The starting design was a 113-residue nanobody modelled against hexosaminidase, or possibly just one domain of it. The structures and outcomes here come from a structural model: they are plausible predictions that no measurement has verified.

Target: MINTVPQIVPQPKSVNFMGRWFSFDGFSNMPCFLVRTFSIPKGSWTIEKVEKQGCGISIEEGKVKIWGNSNIAYATIIQLLMQKKDALPEIVIEESFRFSFRGYHLDIARGGVPTVSTFKDILNWLFLLKYNYFAIYLEDLFP

Starting nanobody: DVQLVESGGGLVQPGGSLRLSCAASESISSIDFLAWYRQGPGEQRELVAVINKRGIPVYADSVKGRFTISRDNAKNMVYLLMSNLRPEDTAVYYCNRFLYNPWGQGTQVTVSS

Predicted complex (target, then binder):
């Protein structure tokens, strides 16, 4: 088992990794759309929103506490699971939310329209990369 | 696992240009995100650029407008074209799949007169 400090993108304000990983069997209460989108197993772990300054997550055995922007916090949890599918680290992460706008422009005018599958993949990855602004340029499609 | 090997680093004067290469041991056409990171002396490793399989890049603010990431799926290569280099661009540059471990050796870029 590798004790490498987990990667988080964009770089957080702070990462405090305690050096151990807990076995992870799934969440009992992760929002259904995230479970479906990222194939998150159902299990005994819980997610609890707490009141704290800033934005971040804290992971203890069997529980993830999140505060601030829930979308950012969920993206961080999923990034950790992408690194090690069956484990979560004992860690405290404080996000740097210095991004006023992180935007991605998609122009689908003039036959550049991606397939629905490709579009969903782009949106899922923009969520994962913590974009807070997404612009789609559409011509008038309804006469 | 796909192994990614960086090359093309070196010593360059401020204002100069350099192209980094990243060779993959197997096909990259199905890899969704490929990225360049860098780590300067005493600094944390930071994302420099990422590119999805459709060729759409995202750049760190510090390099936007000066660096260009590209991927050549036919040759299994990822590139970072660095232009208008500055001393603060001095770092070891790493190529990797987004969020993937482990890291390669990297390639040293030194911008100095």
């Amino acid at each position: 088992m590798i004790n490498t400090v987990p990667q988080i993108v964009p770089q957080p304000k702070s990462v405090n990794f305690m050096g151990r990983w807990f076995s992870f069997d799934g969440f009992s209460n992760m929002p259904c759309f995230l479970v479906r989108t990222f194939s998150i197993p159902k299990g005994s772990w819980t997610i609890e929103k707490v009141e704290k300054q800033g934005c971040g997550i804290s992971i203890e055995e069997g529980k993830v506490k999140i505060w601030g922007n829930s979308n950012i916090a969920y993206a961080t949890i999923i990034q950790l699971l992408m690194q090690k599918k069956d484990a979560l680290p004992e860690i405290v992460i404080e996000e740097s939310f210095r991004f006023s706008f992180r935007g991605y422009h998609l122009d689908i005018a003039r036959g550049g329209v991606p397939t629905v599958s490709t579009f969903k993949d782009i949106l899922n990855w923009l969520f994962l990369l913590k974009y807070n602004y997404f612009a789609i340029y559409l011509e008038d499609l309804f006469p | 696992d796909v192994q990614l090997v960086e090359s093309g680093g070196g010593l360059v004067q401020p204002g100069g240009s350099l192209r980094l290469s990243c060779a993959a041991s197997e096909s990259i056409s199905s890899i969704d995100f490929l990225a360049w990171y860098r780590q300067g002396p005493g600094e944390q490793r930071e994302l420099v650029a990422v590119i999805n399989k459709r060729g759409i890049p995202v750049y760190a603010d510090s390099v936007k407008g000066r660096f260009t990431i590209s991927r050549d799926n036919a040759k299994n290569m990822v590139y970072l074209l660095m232009s208008n280099l500055r001393p603060e661009d001095t770092a070891v540059y790493y190529c990797n799949r987004f969020l993937y471990n482990p890291w390669g050796q990297g390639t040293q870029v030194t911008v100095s007169s």

Numbering runs sequentially along each chain, not by an antibody scheme. In the nanobody's CDR3, Leu99 nestled among target Gln7, Val9, Gln79, Met82 and Gln83, beside Phe98 on target Val9 and Leu129. CDR1's Phe33 lay against target Trp125, CDR2 reached target Tyr104, Thr118 and Tyr131, and the framework met target Gln7, Val9 and Gln11. This design was the first baseline, the best so far, on which each candidate was built. Edits always name nanobody residues.

## Candidate 1

Asp32Gln changed a CDR1 residue with no steady contact, and Ile56Arg a CDR2 residue resting on target Tyr104. Predicted binding was much weaker. No reliable pose emerged; a long, charged arginine may have suited that spot poorly, but the edits were not separated.

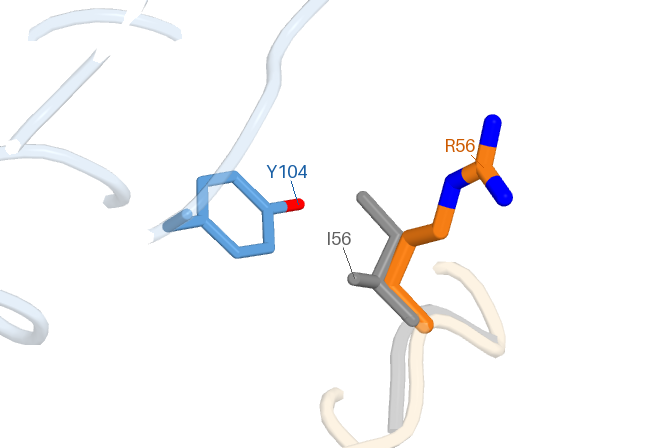
Ile56Arg overlaid on the baseline pose near target Tyr104, with the old side chain gray, the new orange and target residues blue. Here and below, any dashes link polar atoms that lie close in one sampled model; some don't hold up in repeat predictions, and the text doesn't count them.

## Candidate 2

Asp32Ser revisited that free position, while Val58Ala trimmed a CDR2 side chain touching target Tyr131. The pair reduced predicted binding. The pose became uncertain, perhaps because alanine offered less hydrophobic surface.

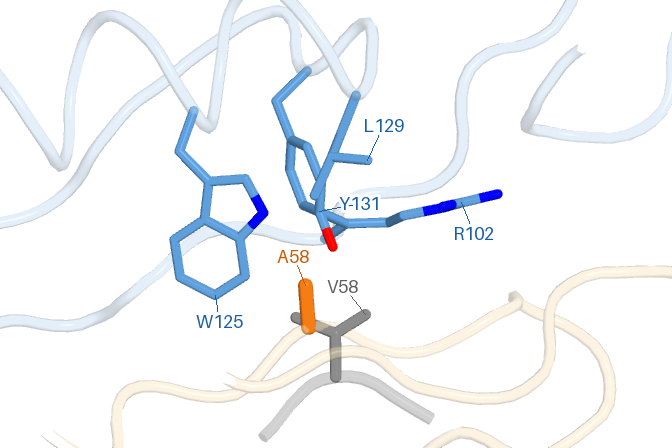
Val58Ala with target Arg102, Trp125, Leu129 and Tyr131.

## Candidate 3

In CDR2, Asn52Leu replaced a residue without a steady partner, and Arg54Lys one lying against target Thr118. Predicted binding was weaker. Lysine preserved the charge, but without a dependable pose the cause stayed unclear.

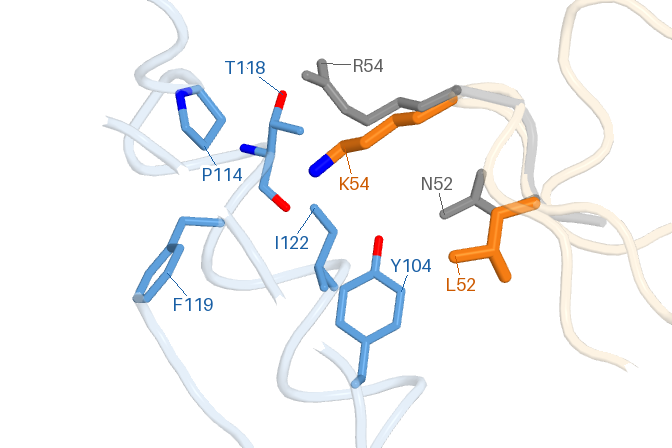
Arg54Lys and Asn52Leu overlaid on the baseline pose near target Tyr104, Thr118 and Ile122.

## Candidate 4

Asn52Ser and Pro57Ala altered two CDR2 residues, neither steadily touching the target. Again predicted binding was reduced. The model settled on no pose, and the contacts offered no explanation.

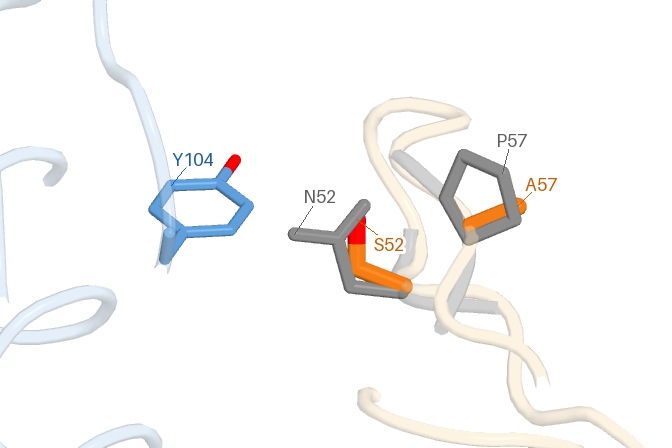
Pro57Ala and Asn52Ser overlaid on the baseline pose near target Tyr104.

## Candidate 5

Leu99Met changed the CDR3 leucine nestled against target Met82 and its neighbours. Tyr100Arg changed the next residue, whose backbone hydrogen-bonded to target Gln7. Together they weakened predicted binding. No trustworthy pose remained; flexible methionine may have fitted less snugly than leucine.

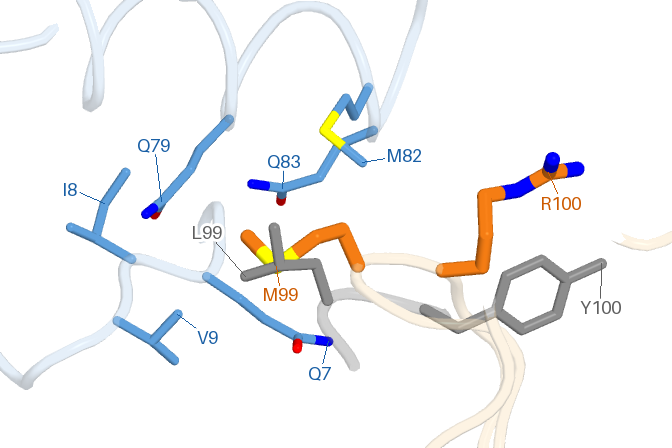
Leu99Met and Tyr100Arg with target Gln7, Val9, Gln79, Met82 and Gln83.

## Candidate 6

Ile56Val, alone, removed one carbon from the CDR2 side chain on target Tyr104. Predicted binding improved, and this became the baseline.

Val56 now sat against the target helix at Thr118, Asp121 and Ile122, with a backbone hydrogen bond to Trp125. Nanobody Tyr59 gained a backbone hydrogen bond to target Tyr131. The smaller hydrophobic residue probably let CDR2 settle against the helix, as bulky arginine might not have.

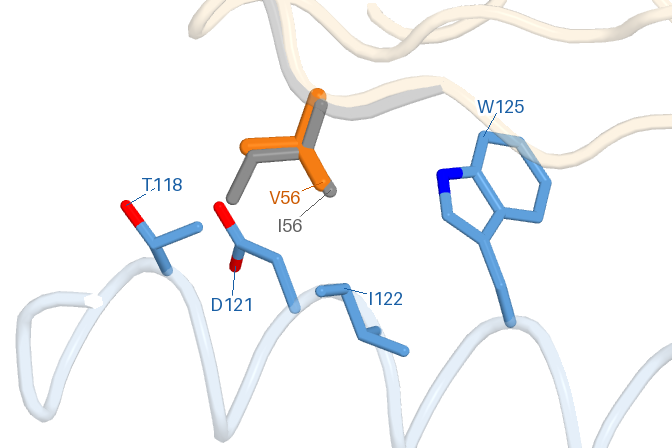
Ile56Val, with the old nanobody overlaid on the new pose, beside target Thr118, Asp121, Ile122 and Trp125.

## Candidate 7

Arg54Ser removed a CDR2 side chain that now hydrogen-bonded to target Ser117 and formed a salt bridge with Asp121. Leu99Tyr enlarged the residue against target Gln79, Met82 and Gln83. Predicted binding fell sharply. No pose was convincing, and the missing salt bridge was a plausible, though unisolated, cause.

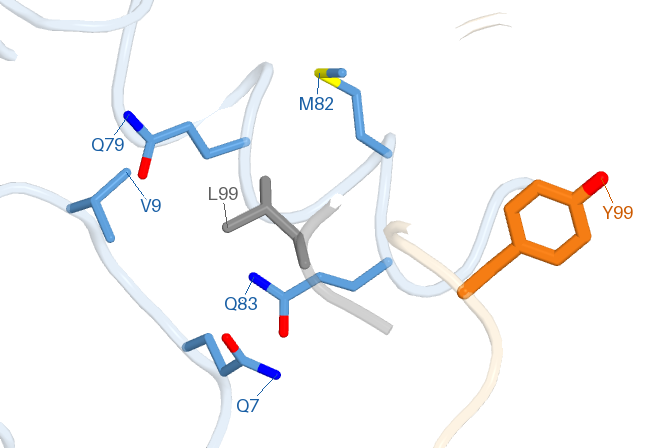
Leu99Tyr overlaid on the baseline pose among target Gln7, Val9, Gln79, Met82 and Gln83.

## Candidate 8

Asn52Ser shortened a CDR2 residue that by now hydrogen-bonded to target Asp121 and touched Trp125; Lys53Asn changed its uncontacted neighbour. The result was far weaker predicted binding. Ser52 still touched Trp125 but lost the hydrogen bond, possibly being too short. Asn53 found no partner.

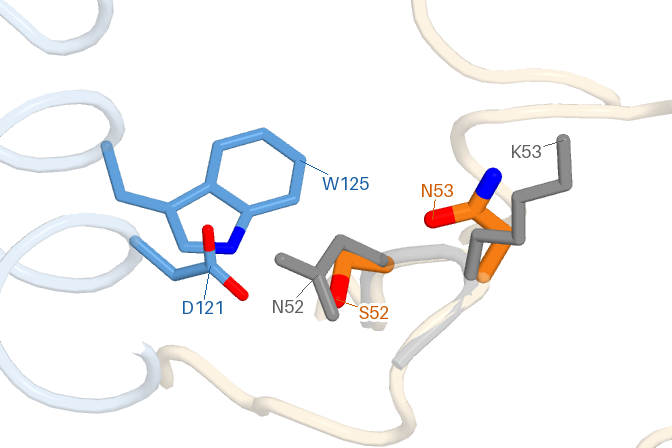
Asn52Ser and Lys53Asn with target Asp121 and Trp125.

## Candidate 9

Pro57Ala replaced a CDR2 proline grazing target Tyr104, and Tyr100Arg the CDR3 residue whose backbone bonded to target Gln7. Predicted binding was stronger, and both edits entered the baseline.

Ala57 only brushed target Tyr104 and Trp125. Arg100 kept the backbone bond and added a hydrogen bond to target Met82's backbone, which may have helped. Both edits had appeared in weaker candidates, so their partners or the surrounding design apparently mattered.

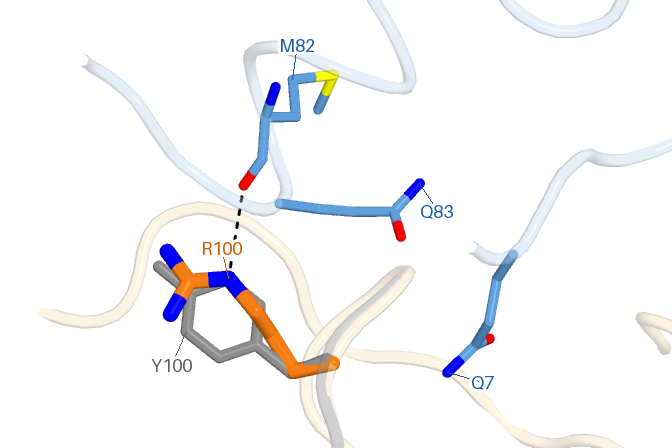
Tyr100Arg with target Gln7, Met82 and Gln83.

## Candidate 10

Ser29Phe put an aromatic ring at a CDR1 position without steady contacts. Predicted binding was essentially unchanged, so the baseline stood. Phe29 found no partner either. Framework Lys64 gained a hydrogen bond to target His105's backbone, without evident benefit.

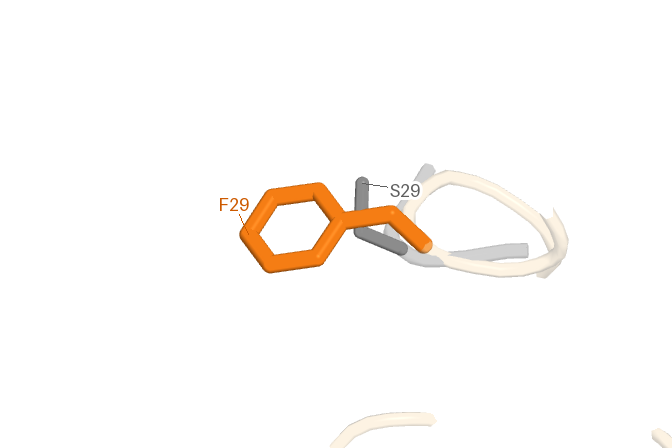
Ser29Phe, with no target residue close enough to draw.

## Candidate 11

In CDR3, Phe98Tyr added a hydroxyl to a ring touching target Val9, Met82, Trp125 and Leu129, while Leu99Val shortened the leucine among target Gln7, Val9, Gln79, Met82 and Gln83. This greatly reduced predicted binding. The pose was unresolved. A polar group in greasy surroundings, a shorter reach, or both could have been responsible.

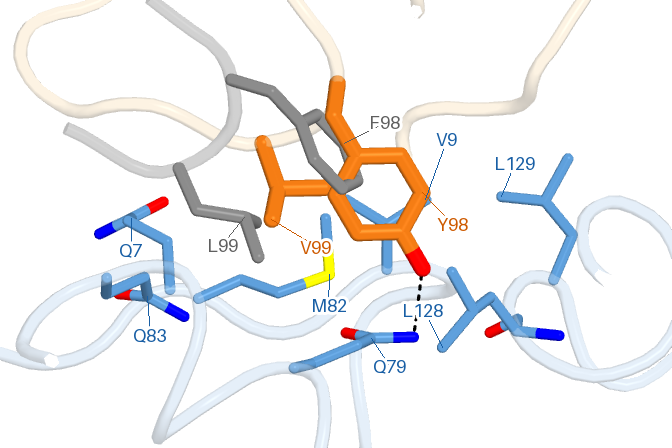
Phe98Tyr and Leu99Val with target Val9, Gln79, Met82, Gln83 and Leu129.

## Candidate 12

Phe33Ile removed CDR1's ring from target Met82 and Trp125, and Val50Trp enlarged a CDR2 residue also touching Trp125. Predicted binding was much weaker. The model found no credible pose, perhaps because one edit left a gap or the other crowded the target tryptophan.

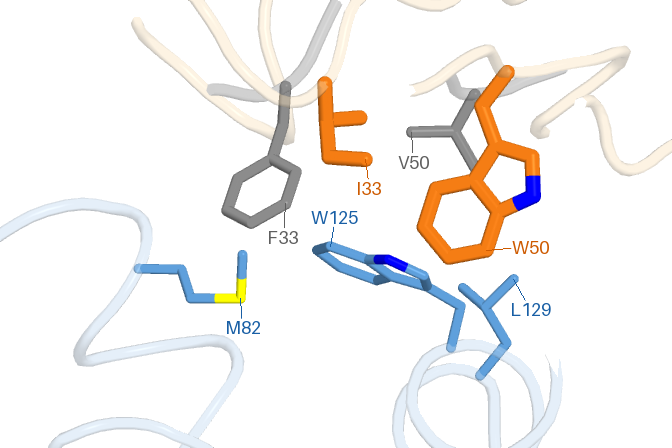
Phe33Ile and Val50Trp with target Met82, Trp125 and Leu129.

## Candidate 13

Asn52Arg, alone, replaced the asparagine bonded to target Asp121 and touching Trp125. A large reduction in predicted binding followed. No pose held. Although arginine could complement Asp121's charge, the position probably needed asparagine's particular size and hydrogen-bonding geometry, consistent with serine's earlier showing.

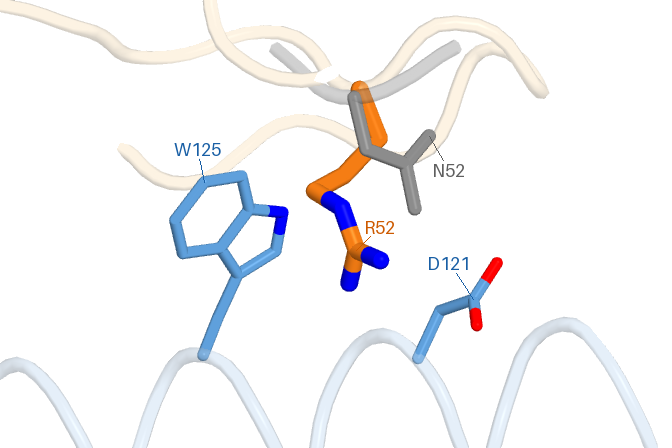
Asn52Arg overlaid on the baseline pose near target Asp121 and Trp125.

## Candidate 14

Val58Tyr enlarged the CDR2 valine touching target Tyr104, Trp125, Leu126 and Leu129. Leu99Tyr again replaced the leucine beside target Met82. Predicted binding stayed about the same, and neither edit was kept.

Tyr58 lost target Leu126 but gained packing and a hydrogen bond with Tyr131. Tyr99 lost target Gln79 and Met82. Nanobody Phe98 traded target Val9, Trp125 and Leu129 for Gln79 and Gln83, while Phe33 gained target Leu128. Gains and losses may have cancelled. Tyrosine at 99 was tolerable here, casting more suspicion on Arg54Ser in candidate 7.

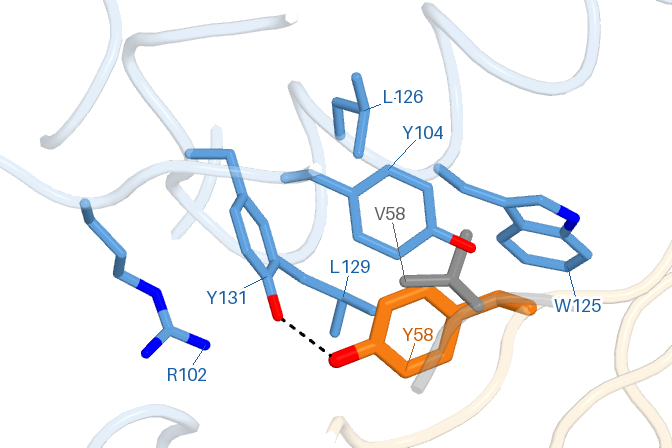
Val58Tyr with target Tyr104, Trp125, Leu126, Leu129 and Tyr131.

## Candidate 15

Ile28Leu changed a CDR1 residue without steady contacts, and Tyr59Ser a CDR2 residue skimming target Tyr104 and Tyr131. The pair strengthened predicted binding and joined the baseline. Leu28 remained unengaged and Ser59 only grazed Tyr131, so the contacts did not explain the gain.

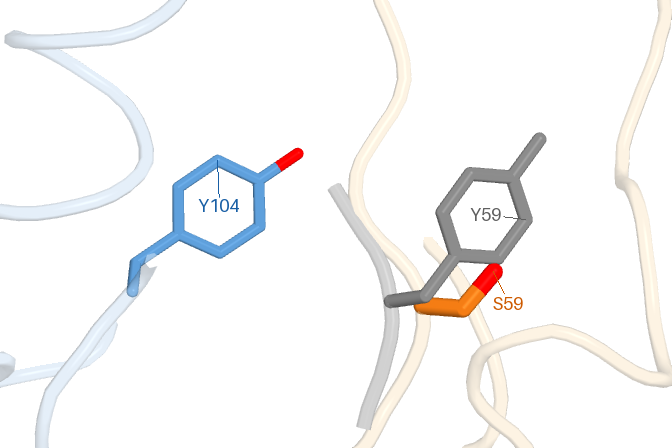
Tyr59Ser near target Tyr104.

## Candidate 16

In CDR2, Val50Tyr enlarged the valine against target Trp125, and Ile51Leu reshaped a neighbour that scarcely reached it. Predicted binding dropped steeply. There was no reliable pose. As with tryptophan, a large ring at 50 may have crowded Trp125, though neither was tried alone.

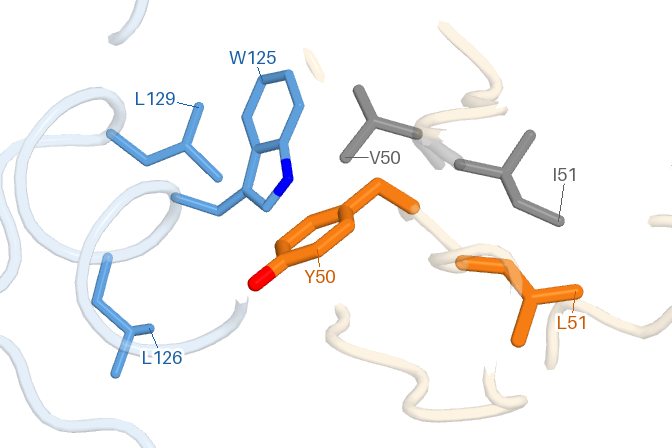
Val50Tyr and Ile51Leu with target Trp125, Leu126 and Leu129.

## What the predictions favored

Candidate 15 was the overall best, carrying Ile28Leu, Ile56Val, Pro57Ala, Tyr59Ser and Tyr100Arg. Its modelled interface was confident, and its predicted binding far stronger than the start's.

Final nanobody: DVQLVESGGGLVQPGGSLRLSCAASESLSSIDFLAWYRQGPGEQRELVAVINKRGVAVSADSVKGRFTISRDNAKNMVYLLMSNLRPEDTAVYYCNRFLRNPWGQGTQVTVSS

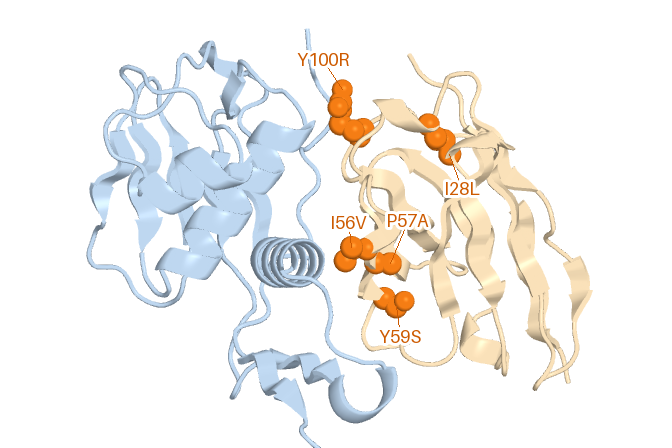
The final complex, with the target pale blue, the nanobody pale orange and side chains differing from the start as orange spheres.

The predictions favored close, mostly hydrophobic packing around target Trp125: nanobody Phe33 and Phe98, with compact valines at 50, 56 and 58. Valine at 56 was the only improvement isolated to one edit. Target Asp121 was best served by Asn52's hydrogen bond and Arg54's salt bridge. Leu99 suited the patch formed by target Gln7, Val9, Gln79, Met82 and Gln83, while Arg100 held Gln7 through its backbone; its bond to Met82 was absent from the final model.

The predictions argued most directly against arginine at 52. From paired edits, they also cautioned against other replacements at 52 and 54, arginine at 56, large rings at 50, smaller residues at 33, 58 or 99, and a hydroxyl at 98. Extra aromatic bulk at 29, or at 58 and 99 together, brought no predicted gain.